# A minibinder against Acipenseroidei 5-hydroxyisourate hydrolase-like isoform X2

The starting design is a 66-residue minibinder that lays one strand and two helices against its target, 5-hydroxyisourate hydrolase-like isoform X2 from Acipenseroidei.

Target: MTLETMTQVHRSPLTTHVLNTARGAPAANLALSLYRLEGPPNLQEWRPLTCGVTNSDGRCPDLVSPETFTAGMYKMRFETGDYWNKLGETSFYPYVEIAFNIIDPSQKYHIPLLLSQFSYSTYRGS

Starting design: HNAVVFIVIVPPNEDTMEKVLRELLRGLRFLIDEARREGDEDEAEEIEAVYEEVRRMLEDFIRRRQ

The predicted pose of the binder on its target:
Amino acid sequence: MTLETMTQVHRSPLTTHVLNTARGAPAANLALSLYRLEGPPNLQEWRPLTCGVTNSDGRCPDLVSPETFTAGMYKMRFETGDYWNKLGETSFYPYVEIAFNIIDPSQKYHIPLLLSQFSYSTYRGS
Amino acid sequence: HNAVVFIVIVPPNEDTMEKVLRELLRGLRFLIDEARREGDEDEAEEIEAVYEEVRRMLEDFIRRRQ
Repeated sequence: MTLETMTQVHRSPLTTHVLNTARGAPAANLALSLYRLEGPPNLQEWRPLTCGVTNSDGRCPDLVSPETFTAGMYKMRFETGDYWNKLGETSFYPYVEIAFNIIDPSQKYHIPLLLSQFSYSTYRGS
Repeated sequence: HNAVVFIVIVPPNEDTMEKVLRELLRGLRFLIDEARREGDEDEAEEIEAVYEEVRRMLEDFIRRRQ
């Protein structure tokens, strides 16, 4: 069984990729959390679904399984302040949260984060 | 599909703004090259669209500084 075969069989429909643009390299060892907004309309809360740390490629595999990925509002919280602190630097942003709506959970969503000490960027890929 | 881009930049000065934009382009190029090595041409083309948007921003910024 190869790495590509494994990723084909169990690939998460929601993926991310964190890049340190100041260094031109993946942001490894960056903590992140995935949440889904749940509850009645007057008492909605962010329910933690997954937490993880980016690997050496700046990726966090297996964020969510296709069987449990449903329509709704999600957010990813990236602990970017802690990331820069471990590198001996500071960032204007203590953390980054990206919220997004999933209308069709059968599709694939790629939500990358490109960051530096003074900026962050994202785009929606597939 | 058109790429959707969300960019937040808080640079302390114009030299830092230019540096940040150039660093962003470098990062996008890295991601394009990675996607192509993995054979994912659709992803590469999506990132190319984002790259061109950021390149245009940098060119406009440089022109205004003159």

The binder's strand and flanking loops pair with the target backbone at Phe118, Tyr120, Thr122 and Arg124. Its first helix covers target Leu19 and Leu114, and its second reaches target Tyr123 and the tail beyond. Every structure here, like every gain, loss or tie, is a computational estimate rather than a measurement.

## Trial 1: arginine in place of Val20 and Glu43, isoleucine in place of Glu34

Binder Glu34 forms a salt bridge with target Arg59, while binder Val20 and Glu43 only graze the surface. Relative to the starting design, this variant is predicted to bind about the same, so the start remains the working design. Binder Arg43 meets target His110 but brings like charge near target Arg59. Binder Glu38 takes over the salt bridge, perhaps compensating.

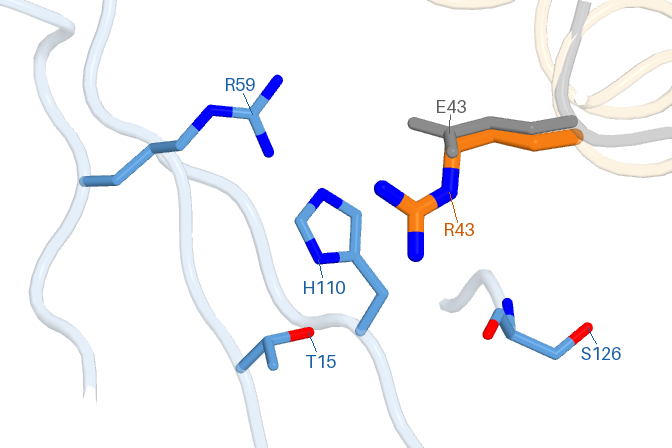
Arginine in place of Glu43 near target Arg59 and His110, with the old side chain gray, the new orange and target residues blue. Only one of the repeated predictions is pictured each time, with dashes for its possible hydrogen bonds; the text counts only contacts that most of the models share.

## Trial 2: serine in place of Pro12, lysine in place of Leu24

Binder Pro12 rests on target Phe118, and binder Leu24 on target Leu114. One would expect about equally tight binding, and neither substitution is kept. Both contacts disappear, possibly offset by the lysine's hydrogen bonds to target Ser119 and Ser121.

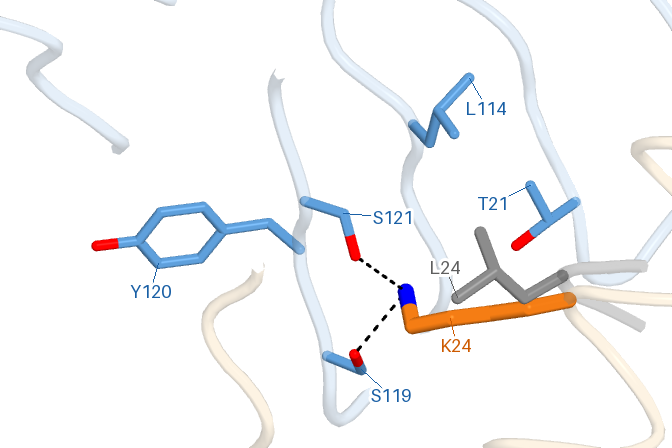
Lysine in place of Leu24, with target Leu114, Ser119 and Ser121.

## Trial 3: glycine in place of Leu24, tryptophan in place of Ile47

The leucine covers target Leu114, and the isoleucine target Tyr123. The resulting complex is predicted to be looser, so the working design stands. The model cannot place this variant reliably, leaving no contacts to interpret.

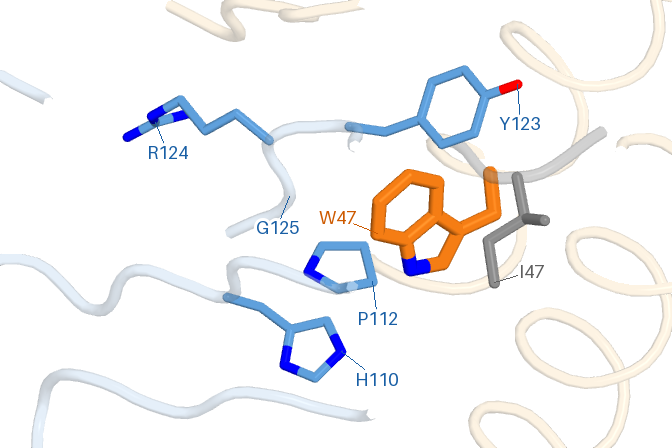
Tryptophan in place of Ile47, with target His110, Pro112 and Tyr123.

## Trial 4: histidine in place of Asn2, alanine in place of Val10, valine in place of Ile47

Binder Asn2 has no lasting contact, while the old valine lies against target Phe92 and Tyr93 and the isoleucine against target Tyr123. This combination is predicted to bind far better and becomes the working design.

Binder Ala10 still touches target Phe92 and adds a backbone hydrogen bond to target Tyr93. Binder Val5 settles onto target Tyr123 as position 47 eases off. Smaller side chains may let the strand seat better, though no single substitution can take the credit.

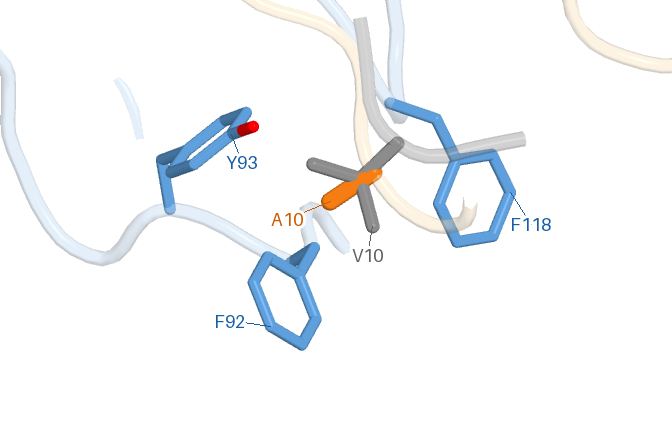
Alanine in place of Val10, with target Phe92, Tyr93 and Phe118.

## Trial 5: threonine in place of Glu46

Binder Glu46, on the second helix, hydrogen-bonds to the target's terminal Ser126. One would expect the threonine variant to bind more tightly, and it is carried forward. Threonine only brushes the tail, and binder Glu43 now bonds to target Ser126. One possibility is that this chain end prefers less negative charge nearby.

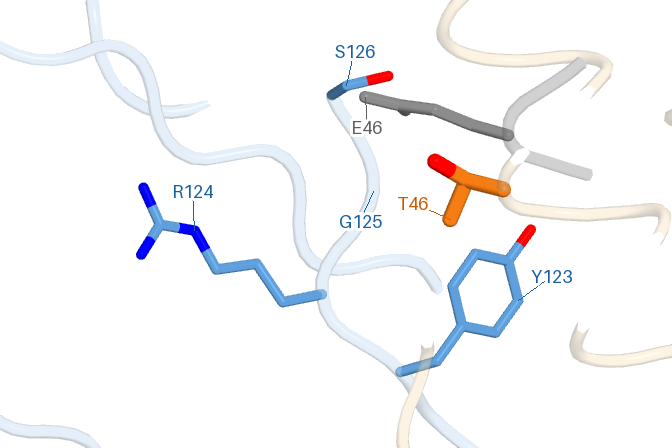
Threonine in place of Glu46, with target Tyr123 through Ser126.

## Trial 6: glycine in place of Ala10

Binder Ala10, just past the strand, touches target Phe92. The glycine complex is modelled as looser, so alanine stays. The residue's backbone hydrogen bonds survive but its contact with the ring goes, suggesting that the methyl group supplies useful packing or steadies the loop.

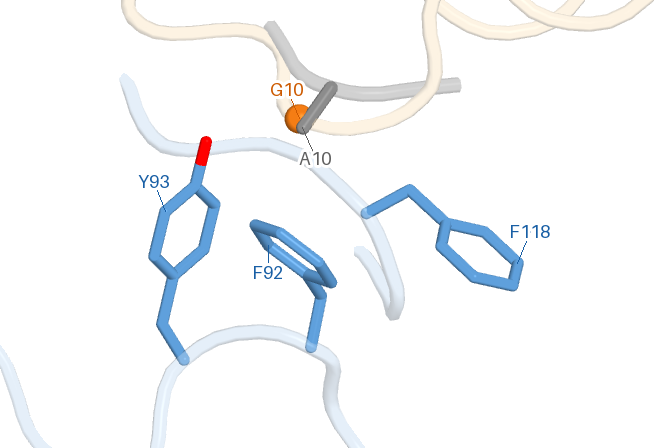
Glycine in place of Ala10, with target Phe92, Tyr93 and Phe118.

## Trial 7: tyrosine in place of Leu24

Binder Leu24 reaches from the first helix to target Leu114. Relative to the working design, the tyrosine variant is predicted to bind far worse and is dropped. Yet the new residue touches more of the target, hydrogen-bonding to target Ser119 and nearby backbone. Accommodating a rigid ring and burying its hydroxyl may cost more than those contacts return.

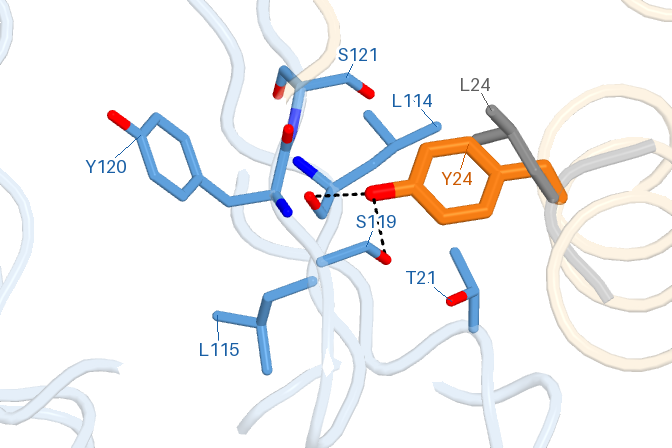
Tyrosine in place of Leu24, with target Thr21, Leu114, Ser119 and Ser121.

## Trial 8: valine in place of Phe6, alanine in place of Phe30, arginine in place of Glu38

Binder Phe6 lies on target Thr122, binder Phe30 covers target Leu19 and Pro26, and the glutamate skims target Arg59. One would expect weaker binding, and the set is discarded. Both rings' contacts vanish, and the new arginine sits near target Arg59. Lost packing, charge repulsion or both could be responsible.

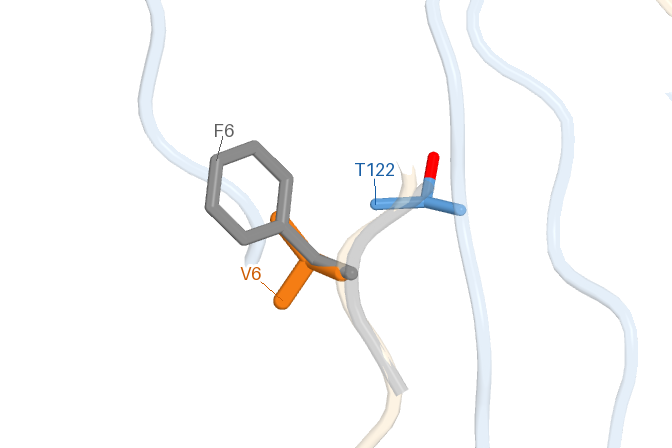
Valine in place of Phe6, with target Thr122.

## Trial 9: alanine in place of Val8, phenylalanine in place of Leu24

Binder Val8 nestles against target Tyr93 and Tyr120, and the leucine against target Leu114. This complex is expected to be much looser, so neither substitution is kept. Alanine no longer reaches target Tyr93, while phenylalanine extends to target Ser121. The ring may crowd this site, as suspected for tyrosine, but the two effects cannot be separated.

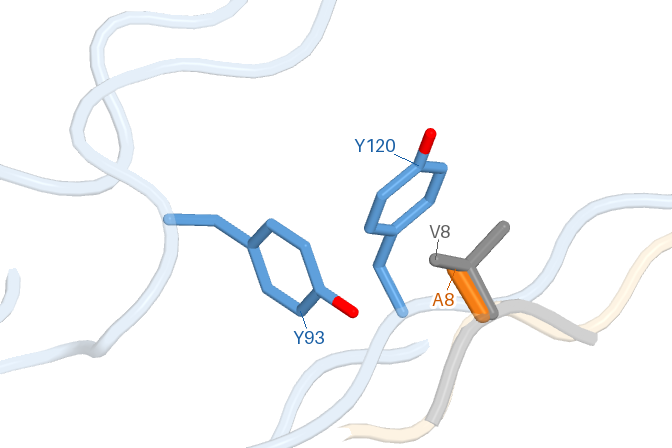
Alanine in place of Val8, with target Tyr93 and Tyr120.

## Trial 10: tyrosine in place of Glu38, glutamate in place of Thr46

Binder Glu38 lightly touches target Arg59, and binder Thr46 the target's tail. Relative to the working design, the variant is predicted to bind worse and is set aside. Tyrosine finds no steady partner. Glutamate regains its bonds to target Ser126, but binder Leu28 and Leu31 lose their packing against target Leu114. This fits the earlier preference for threonine, though tyrosine may contribute.

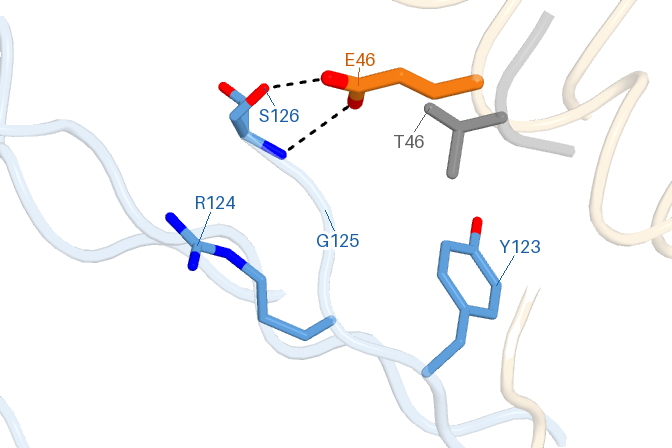
Glutamate in place of Thr46, with target Tyr123 through Ser126.

## Trial 11: leucine in place of Ile9

Binder Ile9, on the strand, grazes target Tyr93, Phe118 and Ser119. One would expect leucine to bind about as tightly, and isoleucine stays. The same light contacts persist, as seems reasonable for an isomer.

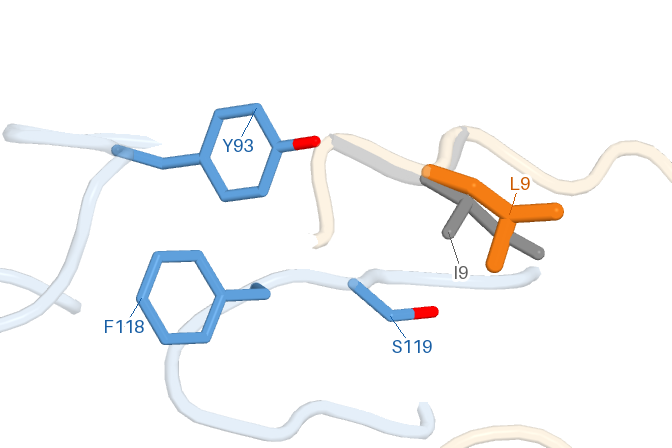
Leucine in place of Ile9, with target Tyr93, Phe118 and Ser119.

## Trial 12: aspartate in place of Glu34

Binder Glu34 pairs with target Arg59. The aspartate complex is predicted to be about as tight, so the working design stands. The shorter acid keeps the salt bridge, suggesting some latitude in reach.

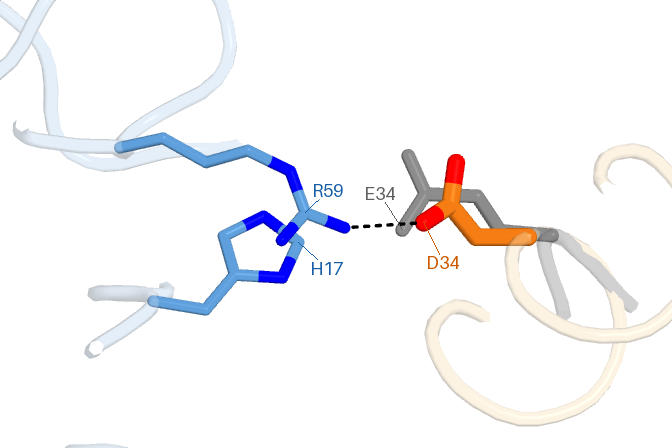
Aspartate in place of Glu34, with target His17 and Arg59.

## Trial 13: glutamine in place of Glu23 and Glu38, alanine in place of Leu24

Binder Glu23 lies against target Thr21 and Ala22, the leucine against target Leu114, and binder Glu38 near target Arg59. This variant is computed to bind far worse and is dropped. Binder Gln23 keeps its contacts, while binder Gln38 has no steady partner and alanine scarcely reaches target Leu114. Lost hydrophobic packing is a plausible cause, though it is not isolated here.

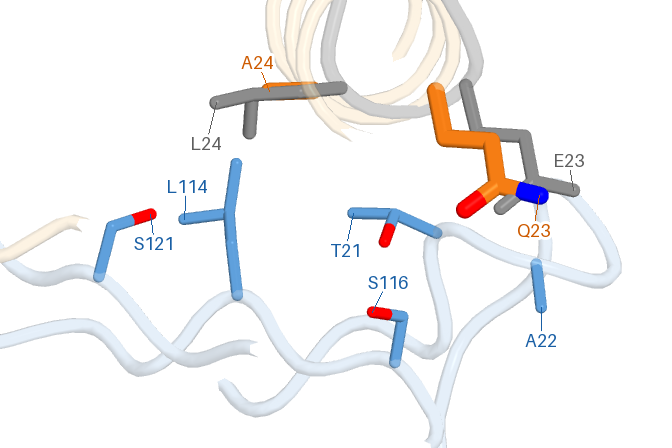
Glutamine in place of Glu23 and alanine in place of Leu24, with target Thr21, Ala22 and Leu114.

## Trial 14: isoleucine in place of Val8, aspartate in place of Glu23

The valine contacts target Tyr93 and Tyr120, and the glutamate target Thr21 and Ala22. One would expect much the same affinity, and neither substitution is adopted. Isoleucine preserves the strand's contacts and aspartate gives up only target Ala22, which may explain the tie.

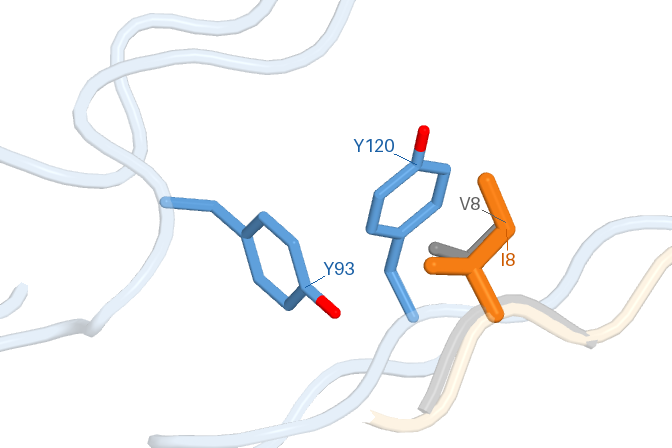
Isoleucine in place of Val8, with target Tyr93 and Tyr120.

## Trial 15: arginine in place of Leu24, phenylalanine in place of Leu31, threonine in place of Glu34

Both leucines touch target Leu114, binder Leu31 also meets target Leu19, and the glutamate pairs with target Arg59. The modelled complex is much looser, so the working design stands.

The new arginine hydrogen-bonds to target Thr21, Ser119 and Ser121, phenylalanine spreads across the sheet, and binder Glu38 inherits the salt bridge. Extra bulk or buried charge beneath the helix may outweigh these gains.

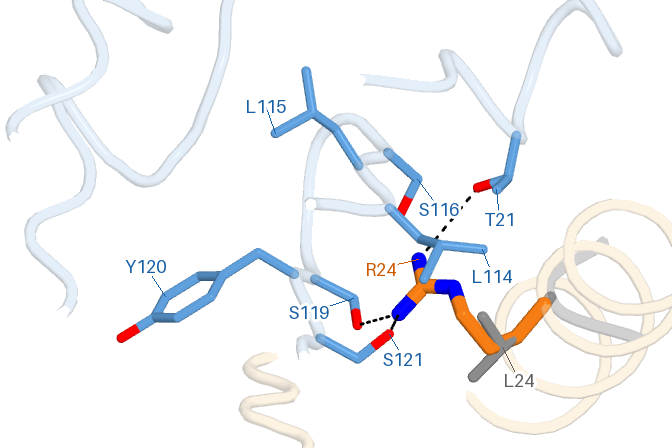
Arginine in place of Leu24, with target Thr21, Leu114, Ser119 and Ser121.

## Trial 16: methionine in place of Ile9, threonine in place of Val20

Both original residues sit at the fringe of target Ser119. Relative to the working design, this variant is predicted to bind better, and both substitutions are kept. Methionine now rests against that serine, while threonine still only brushes target Ser116 and Ser119. Either methionine's flexible reach or threonine's polarity beside the serines could help.

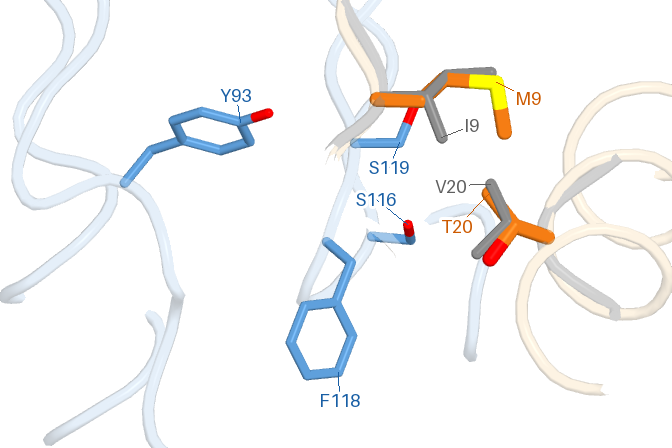
Methionine in place of Ile9 and threonine in place of Val20, with target Tyr93, Ser116, Phe118 and Ser119.

## The final design and what the target wants

The best design comes from trial 16 and is predicted to bind far better than the start. It carries His2, Met9, Ala10, Thr20, Thr46 and Val47.

Final design: HHAVVFIVMAPPNEDTMEKTLRELLRGLRFLIDEARREGDEDEAETVEAVYEEVRRMLEDFIRRRQ

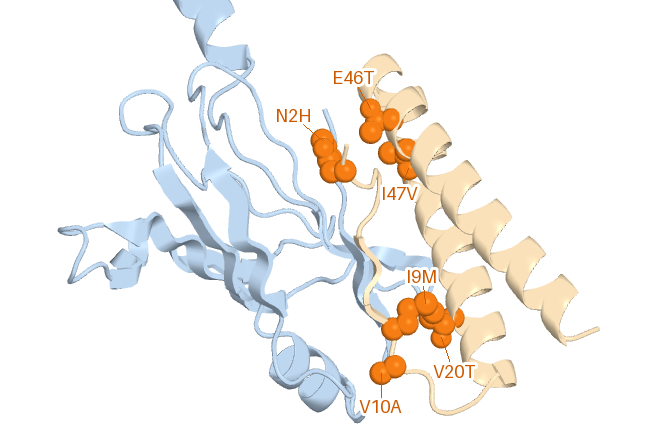
The final complex, with the target pale blue, the binder pale orange and side chains that differ from the start as orange spheres.

The predictions favor backbone pairing from binder positions 6, 8 and 10 to target Thr122, Tyr120 and Phe118. Valine or isoleucine suits binder position 8, against the target tyrosines, and alanine suits position 10, against target Phe92. Binder Met9 and Thr20 are favored as a pair.

On the binder's first helix, the favored design has leucines at 24, 28 and 31 over target Leu114, and phenylalanine at 30 over target Leu19 and Pro26. Either acid serves at binder position 34, opposite target Arg59. Binder valines at 5, 47 and 50 gather around target Tyr123, and threonine is preferred to glutamate at 46.

The predictions argue against glycine at binder position 10 and especially tyrosine at 24. Glycine, alanine, phenylalanine and arginine at 24 also fare poorly, though always alongside other substitutions, and only the lysine-bearing variant ties. Leucine remains the best-supported choice there, even against side chains that offer more hydrogen bonds.